The starting design is a 122-residue nanobody that sits against strands and loops of its target, the molybdopterin synthase sulfur carrier subunit from an Acidobacteriota bacterium.

Target: MSIKVLFFASLADLTGMRETEVDSRAHTSVASIYTKFARDFPRLEEHRASLLYAVNSEFVQPDSPVHDGDEVAFFPPVSGG

Starting binder: QVQLQESGGGLVQPGGSLRLSCAASGFTGVVLAMYWVRQAPGEGREWVSVILGDGGATYYADSVKGRFTIARDNVKNTLYLLMDSLKSDDTAVYYCAAYLSDPETGPRSNHWGQGTQVTVSS

Modelled complex:
């Protein structure tokens, strides 16, 4: 009963991990998973406004549901000028 | 209407190279990302590479890092995947995708091409 979680680029640097797992029973949305990690790594909140979320190799909205066995990925915001 | 059309797939020997193209038309609003996904026979879809926004940041799956290059030509509205050092494990149908934000048409949306077959066989 797990969801695979991937952090890309600066997000991997901030968390110290490229890949981890969370309990699928503890989360209803993609954004809920990001919030879980932001408790341990508060600097993740600096990226939240423009963050891109993916589930099972497809970009999704932050309120998109997650289910047991899903793969969730977080990409940092598009670089601004 | 957004349309994506992949081309450039084919049969190649291990160690060979291919360039996939994805001709895009009908984009409305803002392009948040364009990306490549592949699906091998009997497998689930696997993301391959992502390019964000207007081509600033790129990301690669670990399995292709150092061998594949994603690029976007904003003038031609074309996404590329340059594949070098191809292996049999790279055999798959490769799909181009675009993730757009258009306030007039609603929330963010994904658009997918039809796929192009890449076969790496000795």
């Amino acid at each position: 009963m797990s969801i695979k979680v991937l952090f890309f680029a600066s997000l991997a640097d901030l968390t110290g991990m490229r890949e981890t797992e969370v309990d699928s029973r503890a989360h209803t949305s993609v954004a809920s998973i990001y919030t879980k990690f932001a408790r341990d790594f508060p600097r993740l909140e600096e990226h939240r406004a423009s963050l891109l979320y993916a589930v099972n190799s497809e970009f999704v909205q932050p309120d998109s549901p997650v289910h047991d066995g899903d793969e969730v990925a977080f990409f940092p915001p598009v670089s601004g000028g | 209407q957004v349309q994506l059309q992949e081309s450039g797939g084919g049969l190649v020997q291990p160690g060979g190279s291919l360039r996939l193209s994805c001709a895009a038309s009908g984009f409305t609003g803002v392009v948040l990302a364009m990306y490549w996904v592949r699906q091998a026979p009997g497998e689930g879809r696997e993301w391959v590479s992502v390019i964000l926004g207007d081509g600033g940041a790129t990301y690669y799956a670990d399995s292709v890092k150092g061998r594949f290059t994603i690029a976007r030509d904003n003038v031609k509205n074309t996404l590329y995947l340059l594949m070098d050092s191809l292996k049999s494990d790279d055999t798959a149908v490769y799909y181009c995708a675009a993730y757009l934000s258009d306030p007039e048409t609603g929330p963010r949306s994904n658009h997918w091409g039809q796929g192009t077959q890449v076969t790496v066989s000795s």

Numbering runs sequentially along each chain, not by an antibody scheme. The binder's Ala33 and Tyr35 (CDR1), Val50 (CDR2) and Tyr99 (CDR3) gather around target Phe59. In CDR2, Tyr59 lies against target Phe8, Ala9, Phe75 and Pro76, while Leu52 meets target Val78. Asn110 in CDR3 hydrogen-bonds to target Glu58 and the backbone of target Phe59. From the framework, Trp47 touches target Phe8 and Ser57, and Asp62 forms a salt bridge with target Arg18.

Every structure and effect described here is computed, not measured.

Step 1. Is the Y35F, P107R variant of the binder likely to gain or lose affinity?

Prediction: Likely to gain, and it becomes the parent for the next step. Binder Phe35 stays against target Phe59 but gives up the tyrosine's hydrogen bond and its contact with target Glu58. Position 107 in CDR3 loses a faint touch on target Gln61, and framework Arg45 gains a bond to the backbone of target Asn56. These contacts do not clearly explain the gain.

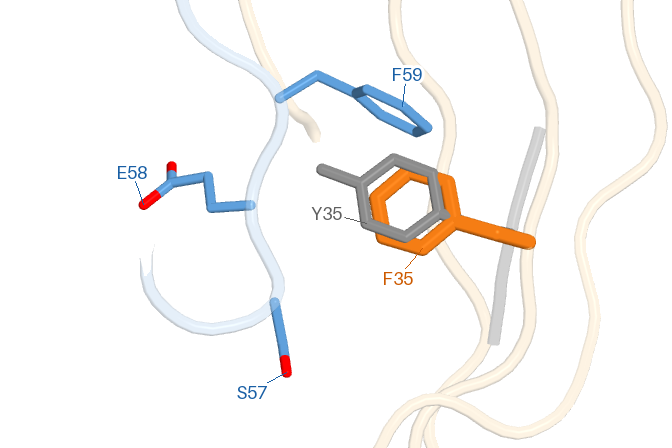
Y35F beside target Ser57, Glu58 and Phe59, with the old side chain gray, the new one orange and target residues blue. Each close-up shows one of several predicted models, with close polar atoms joined by dashes; the text goes by what most predictions agree on, which may be fewer bonds.

Step 2. If you try Y59V with Y99I, what outcome for binding do you anticipate?

Prediction: A large decline. The parent's Tyr59 covers the target patch around Phe75 and bonds to the Pro76 backbone, while its Tyr99 rests on target Phe59. The variant has no reliable pose, perhaps because branched aliphatic side chains cannot replace those broad rings.

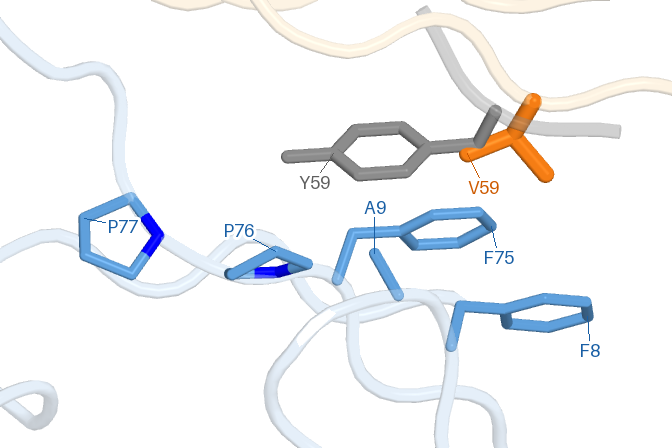
Y59V with target Phe8, Ala9, Phe75 and Pro76.

Step 3. Would ordering Y59N with Y99K give you a better binder than the parent?

Prediction: No, a much worse one. The same two rings give way to a short amide and a flexible cation, and the binder can no longer be placed with confidence. Both seem poor partners for largely nonpolar surfaces.

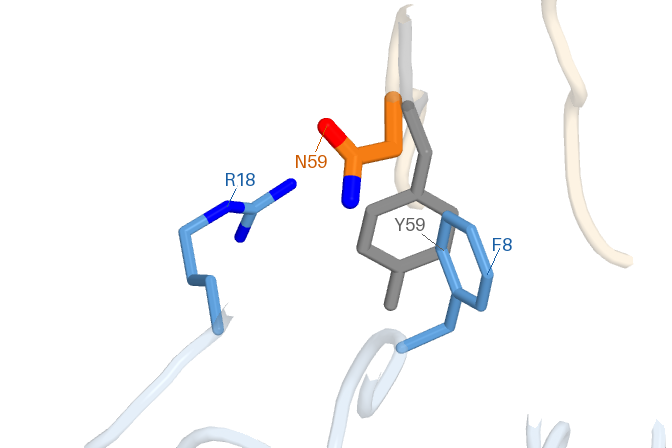
Y59N with target Phe8 and Arg18, the parent overlaid on the new pose.

Step 4. Any binding benefit from Y99N with R108G?

Prediction: None, the pair is a serious liability. Binder Asn99 still reaches target Phe59, though probably with less surface than a ring offers. In CDR3, Arg108 only grazes target Leu52 and Gln61, and glycine keeps just the latter touch. A new contact from binder Arg107 to target Gln61 does not compensate.

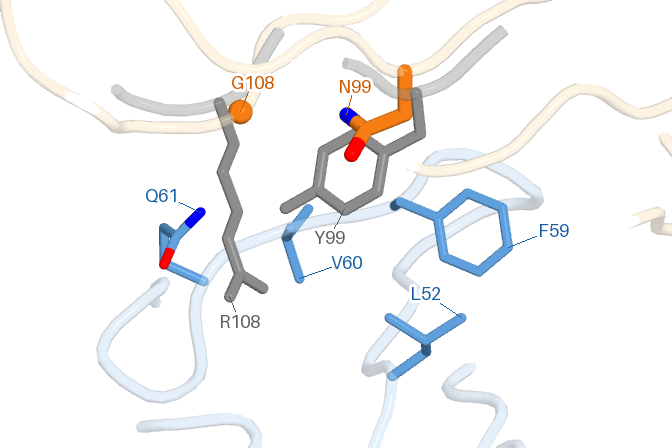
Y99N and R108G near target Leu52, Phe59 and Gln61.

Step 5. Is affinity likely to rise or fall with L32F and V50L?

Prediction: Likely to fall sharply. Phe32 in CDR1 makes fuller contact with target Leu52, and binder Leu50 meets target Phe59 and Phe75 as valine does. However, binder Trp47 loses target Ala54, binder Tyr59 loses its packing against target Pro76, and binder Arg45 loses its bond to target Asn56. The added bulk may push these neighbours out of place.

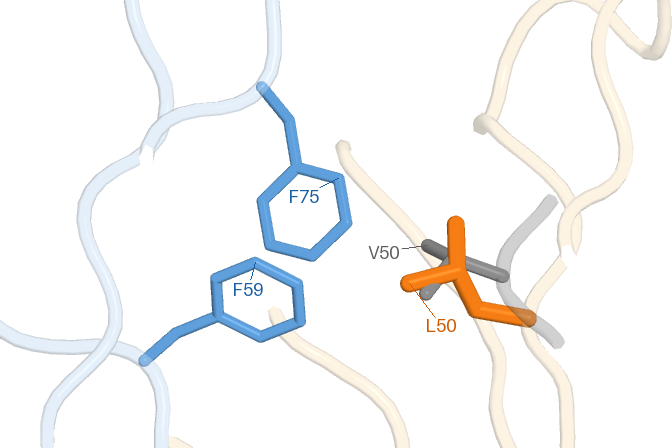
V50L beside target Phe59 and Phe75.

Step 6. What do you expect for binding from Y59W with Y99W?

Prediction: A decline. Binder Trp99 adds target Val60 to its contact with target Phe59. Binder Trp59 keeps target Phe8 and Phe75 but loses Ala9, Pro76 and the backbone hydrogen bond, suggesting that ring shape matters on this patch as well as aromatic character.

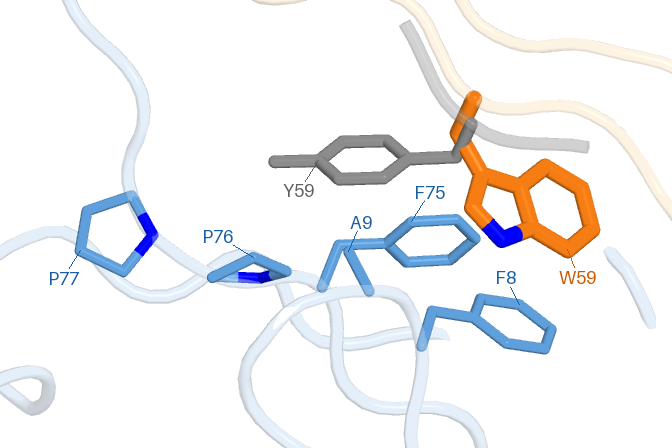
Y59W with target Phe8, Ala9, Phe75 and Pro76.

Step 7. Would E104Y with N110S make a better binder?

Prediction: No, a far worse one. Position 104 in CDR3 has no lasting contact before or after. Binder Asn110 hydrogen-bonds to target Glu58 and the Phe59 backbone, whereas serine only brushes them, plausibly because it is too short.

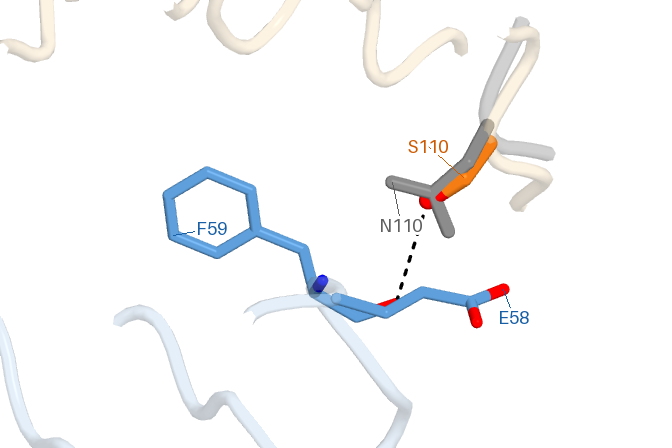
N110S beside target Glu58 and Phe59.

Step 8. Is there any benefit to binding from Y59N with N110D?

Prediction: None, they are a major liability, and no dependable pose emerges. The binder loses the ring that covers target Phe75. Aspartate at 110 also lacks asparagine's hydrogen-bond donor and would bring a negative charge near target Glu58, so either mutation could be responsible.

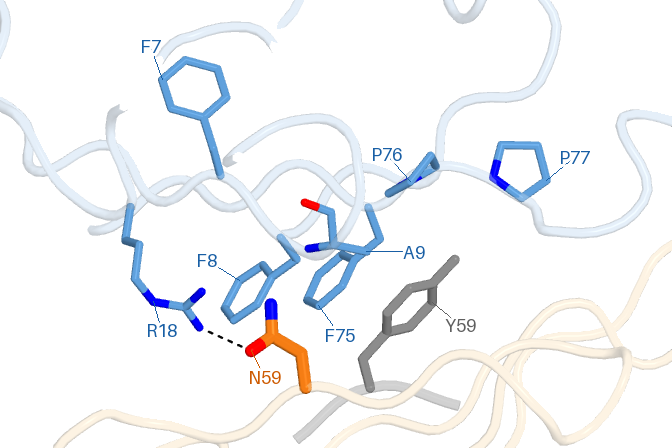
Y59N with target Phe8, Arg18, Phe75 and Pro76.

Step 9. Is the L52M, Y59F variant likely to gain or lose affinity?

Prediction: Likely to gain, and both mutations carry into the new parent. Binder position 52 shifts its contact from target Val78 to target Leu52. Binder Phe59 loses the hydrogen bond but still covers target Phe8, Ala9, Phe75 and Pro76. The hydroxyl thus appears dispensable here, although neither mutation can be credited alone.

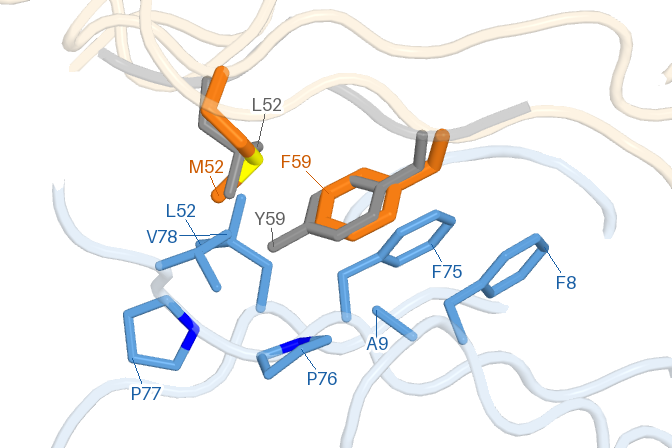
Y59F and L52M among target Phe8, Leu52, Phe75, Pro76 and Val78.

Step 10. If you try A33S with Y99F, how should binding respond?

Prediction: With a steep decline. Both binder positions still touch target Phe59, and Phe99 adds target Leu52, but the hydrogen bond that Tyr99 makes to target Gln61 in this parent is gone. The cost may come from that loss or from placing a polar serine against a ring.

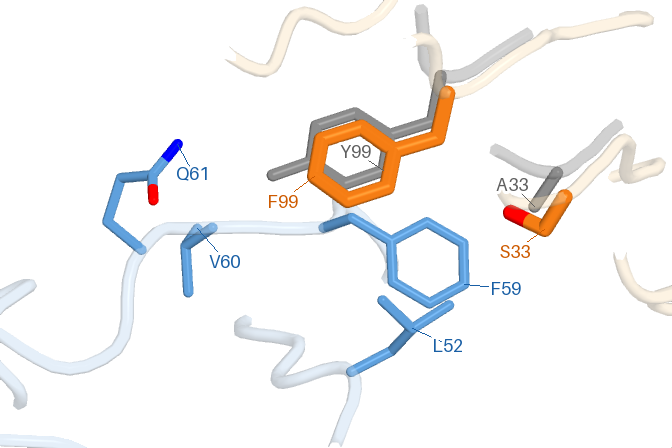
Y99F and A33S near target Leu52, Phe59 and Gln61.

Step 11. Would ordering M52W with G56N improve on the parent?

Prediction: No, it gives a much worse binder. Binder Trp52 keeps target Leu52 and adds Phe75 and Val78, while position 56 in CDR2 stays off the interface. Yet binder Phe59 loses target Ala9 and Pro76, and binder Ala33 loses target Phe59. The large indole may gain its contacts at its neighbours' expense.

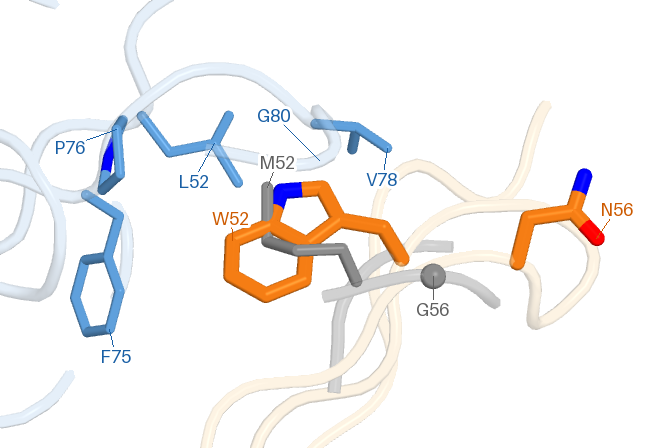
M52W and G56N with target Leu52, Phe75 and Val78.

Step 12. Any binding benefit from M52F with G56H?

Prediction: None, the pair is a liability. Binder Phe52 reaches the same target residues as tryptophan, and His56 finds no stable partner. Binder Asn110 regains its bond to target Glu58, while binder Tyr99 loses its bond to target Gln61. Again, wider contact at 52 comes without an overall gain.

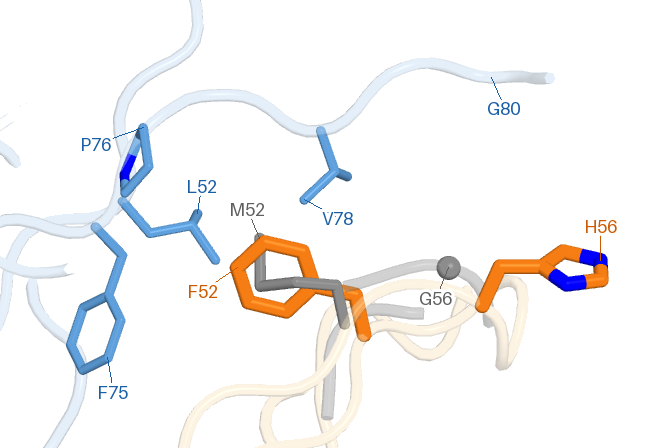
M52F and G56H with target Leu52, Phe75 and Val78.

Step 13. Are D54L and F59W likely to raise or lower affinity?

Prediction: Likely to lower it greatly. Position 54 in CDR2 loses its light touch on target Val78. Binder Trp59 holds only target Phe8, leaving Ala9, Phe75 and Pro76. As in step 6, tryptophan seems to fit this patch poorly, and new contacts elsewhere do not offset the loss.

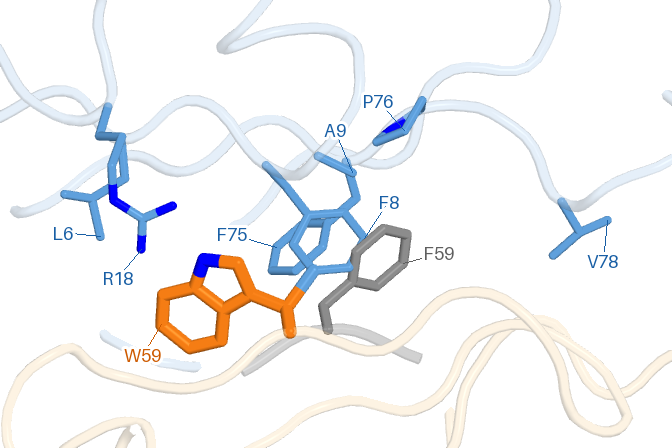
F59W with target Phe8, Ala9, Phe75 and Pro76.

Step 14. What binding outcome do you anticipate for Y99N with N110V?

Prediction: A large decline, with no trustworthy pose. In the parent, Tyr99 bonds to target Gln61 and Asn110 to the backbone of target Phe59. Valine's side chain cannot hydrogen-bond and asparagine lacks tyrosine's reach, so CDR3 probably loses its hold.

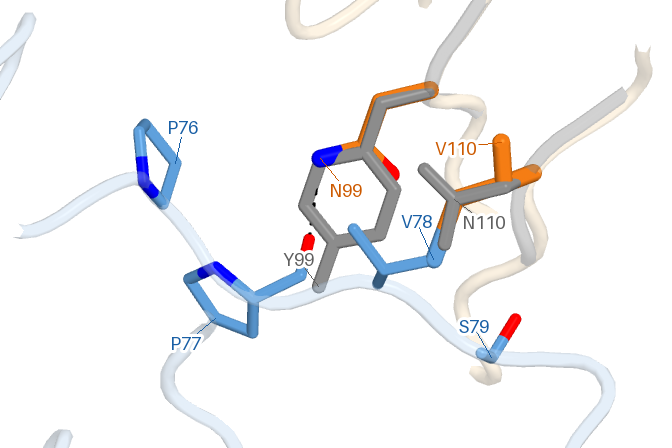
Y99N and N110V with target Pro76 to Ser79, the parent overlaid on the new pose.

Step 15. Would L32N with A57I give you a better binder than you have now?

Prediction: No, a worse one. Binder position 32 still only skims target Leu52, and Ile57 in CDR2 meets target Val78 as alanine does. The CDR3 hydrogen bonds shift as in step 12, but the contacts at the mutated sites do not explain the decline.

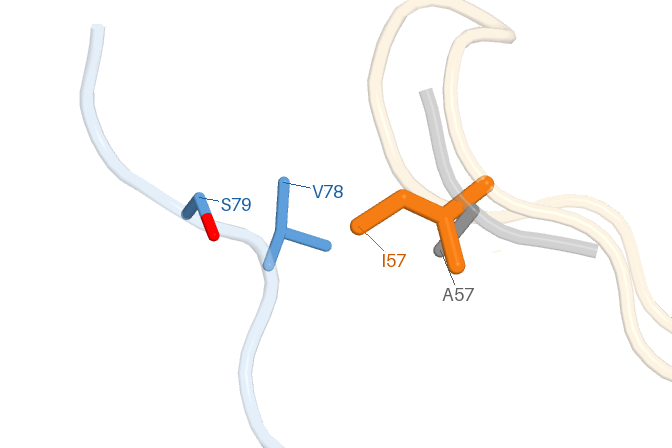
A57I beside target Val78 and Ser79.

Step 16. Does binding benefit from M52G with F59Y?

Prediction: Yes, a benefit is expected, and this variant becomes the parent. Binder Gly52 leaves target Leu52 and only grazes Val78. Binder Tyr59 lies against target Ala9, Phe75, Pro76 and Val78, bonding to the backbones of Pro76 and Pro77. Binder Trp47 takes over target Phe8, and binder Asp54 reaches target Ser79. Removing the side chain at 52 may let CDR2 settle against this loop, where backbone carbonyls suit a hydroxyl donor.

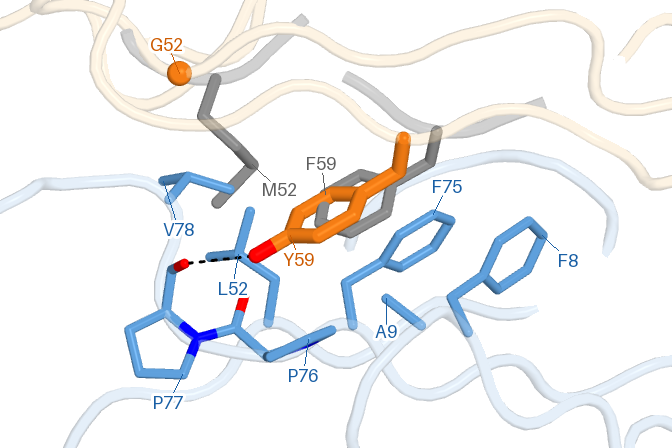
F59Y and M52G among target Leu52, Phe75, Pro76, Pro77 and Val78.

Step 17. Is the V50S, Y59H variant likely to gain or lose affinity?

Prediction: Likely to lose a great deal. Binder Ser50 keeps target Phe59 but not Phe75. Binder His59 touches only target Phe8 and Phe75, without the backbone bonds, and binder Trp47 loses target Ala54 and Phe59. Smaller, more polar residues probably leave this hydrophobic surface poorly covered.

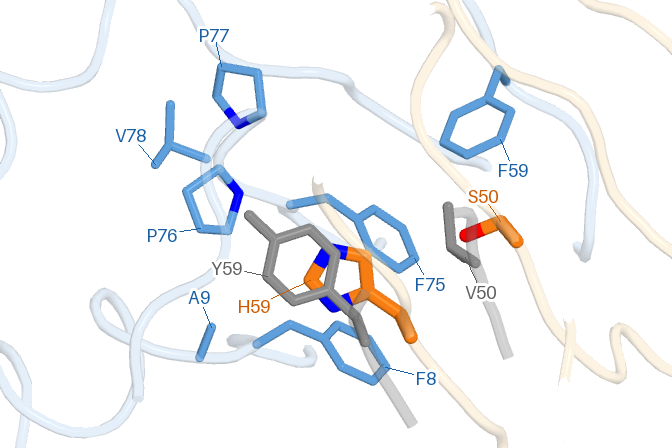
Y59H and V50S with target Phe8, Phe59, Phe75 and Pro76.

Step 18. If you try F35Y with N110R, what should happen to binding?

Prediction: A large decline. Binder Tyr35 still meets target Phe59, and binder Arg110 keeps the backbone bond while adding a salt bridge to target Glu58. Meanwhile, binder Trp47 loses target Phe8 and Ala73, and binder Asp62 loses its packing against target Arg18. The larger side chains may shift the binder enough to outweigh an attractive charge pair.

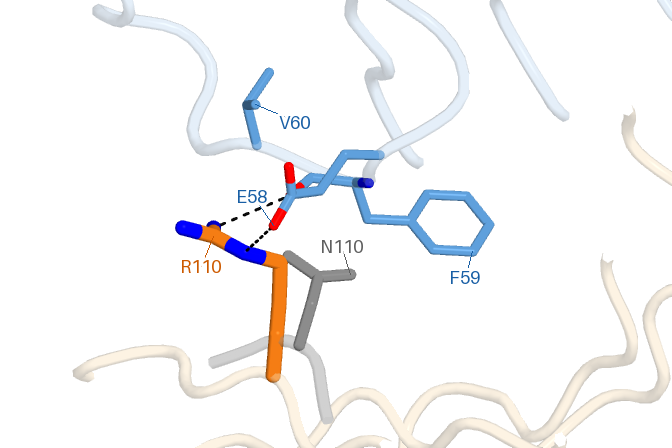
N110R beside target Glu58, Phe59 and Val60.

Step 19. Would ordering G52I with N110H give you a better binder?

Prediction: No, a far worse one, whose placement is uncertain. Isoleucine may crowd the target loop around Val78, and histidine may not reproduce the bond from binder Asn110 to the backbone of target Phe59.

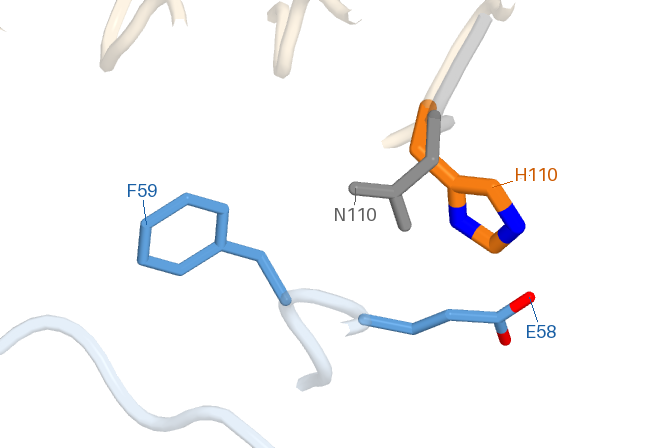
N110H with target Glu58 and Phe59.

The best design comes from step 16. It differs from the start by Y35F, L52G and P107R, has a confidently modelled interface, and is predicted to bind far better.

Final binder: QVQLQESGGGLVQPGGSLRLSCAASGFTGVVLAMFWVRQAPGEGREWVSVIGGDGGATYYADSVKGRFTIARDNVKNTLYLLMDSLKSDDTAVYYCAAYLSDPETGRRSNHWGQGTQVTVSS

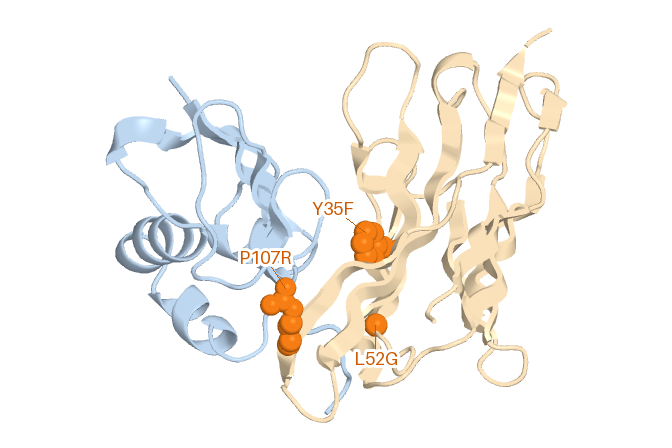
The final complex, with the target pale blue, the binder pale orange and side chains that differ from the start as orange spheres.

The predictions favor a binder that covers target Phe59 and Phe75 with well-fitted nonpolar side chains and hydrogen-bonds to the backbone nearby. Because all mutations come in pairs, the preferences at single positions are inferences. On the binder, Phe35, Trp47 and a compact Val50 form the hydrophobic centre. Position 59 does best with a six-membered ring: phenylalanine alongside Met52 or, better still, tyrosine alongside Gly52. Binder Tyr99 supplies a ring for target Phe59 and a hydroxyl for target Gln61, while binder Asn110 offers a small, neutral amide to the target backbone. At the rim, binder Asp62 pairs with target Arg18, and binder Asp54 and Ala57 follow the target loop from Val78 to Gly80.

The same predictions argue against aromatic or branched bulk replacing methionine or glycine at binder position 52, tryptophan or small residues at 59, and each tested replacement of Val50, Tyr99 or Asn110. They favor preserving the fit of the binder's Trp47 and Tyr59 over adding a contact that displaces them.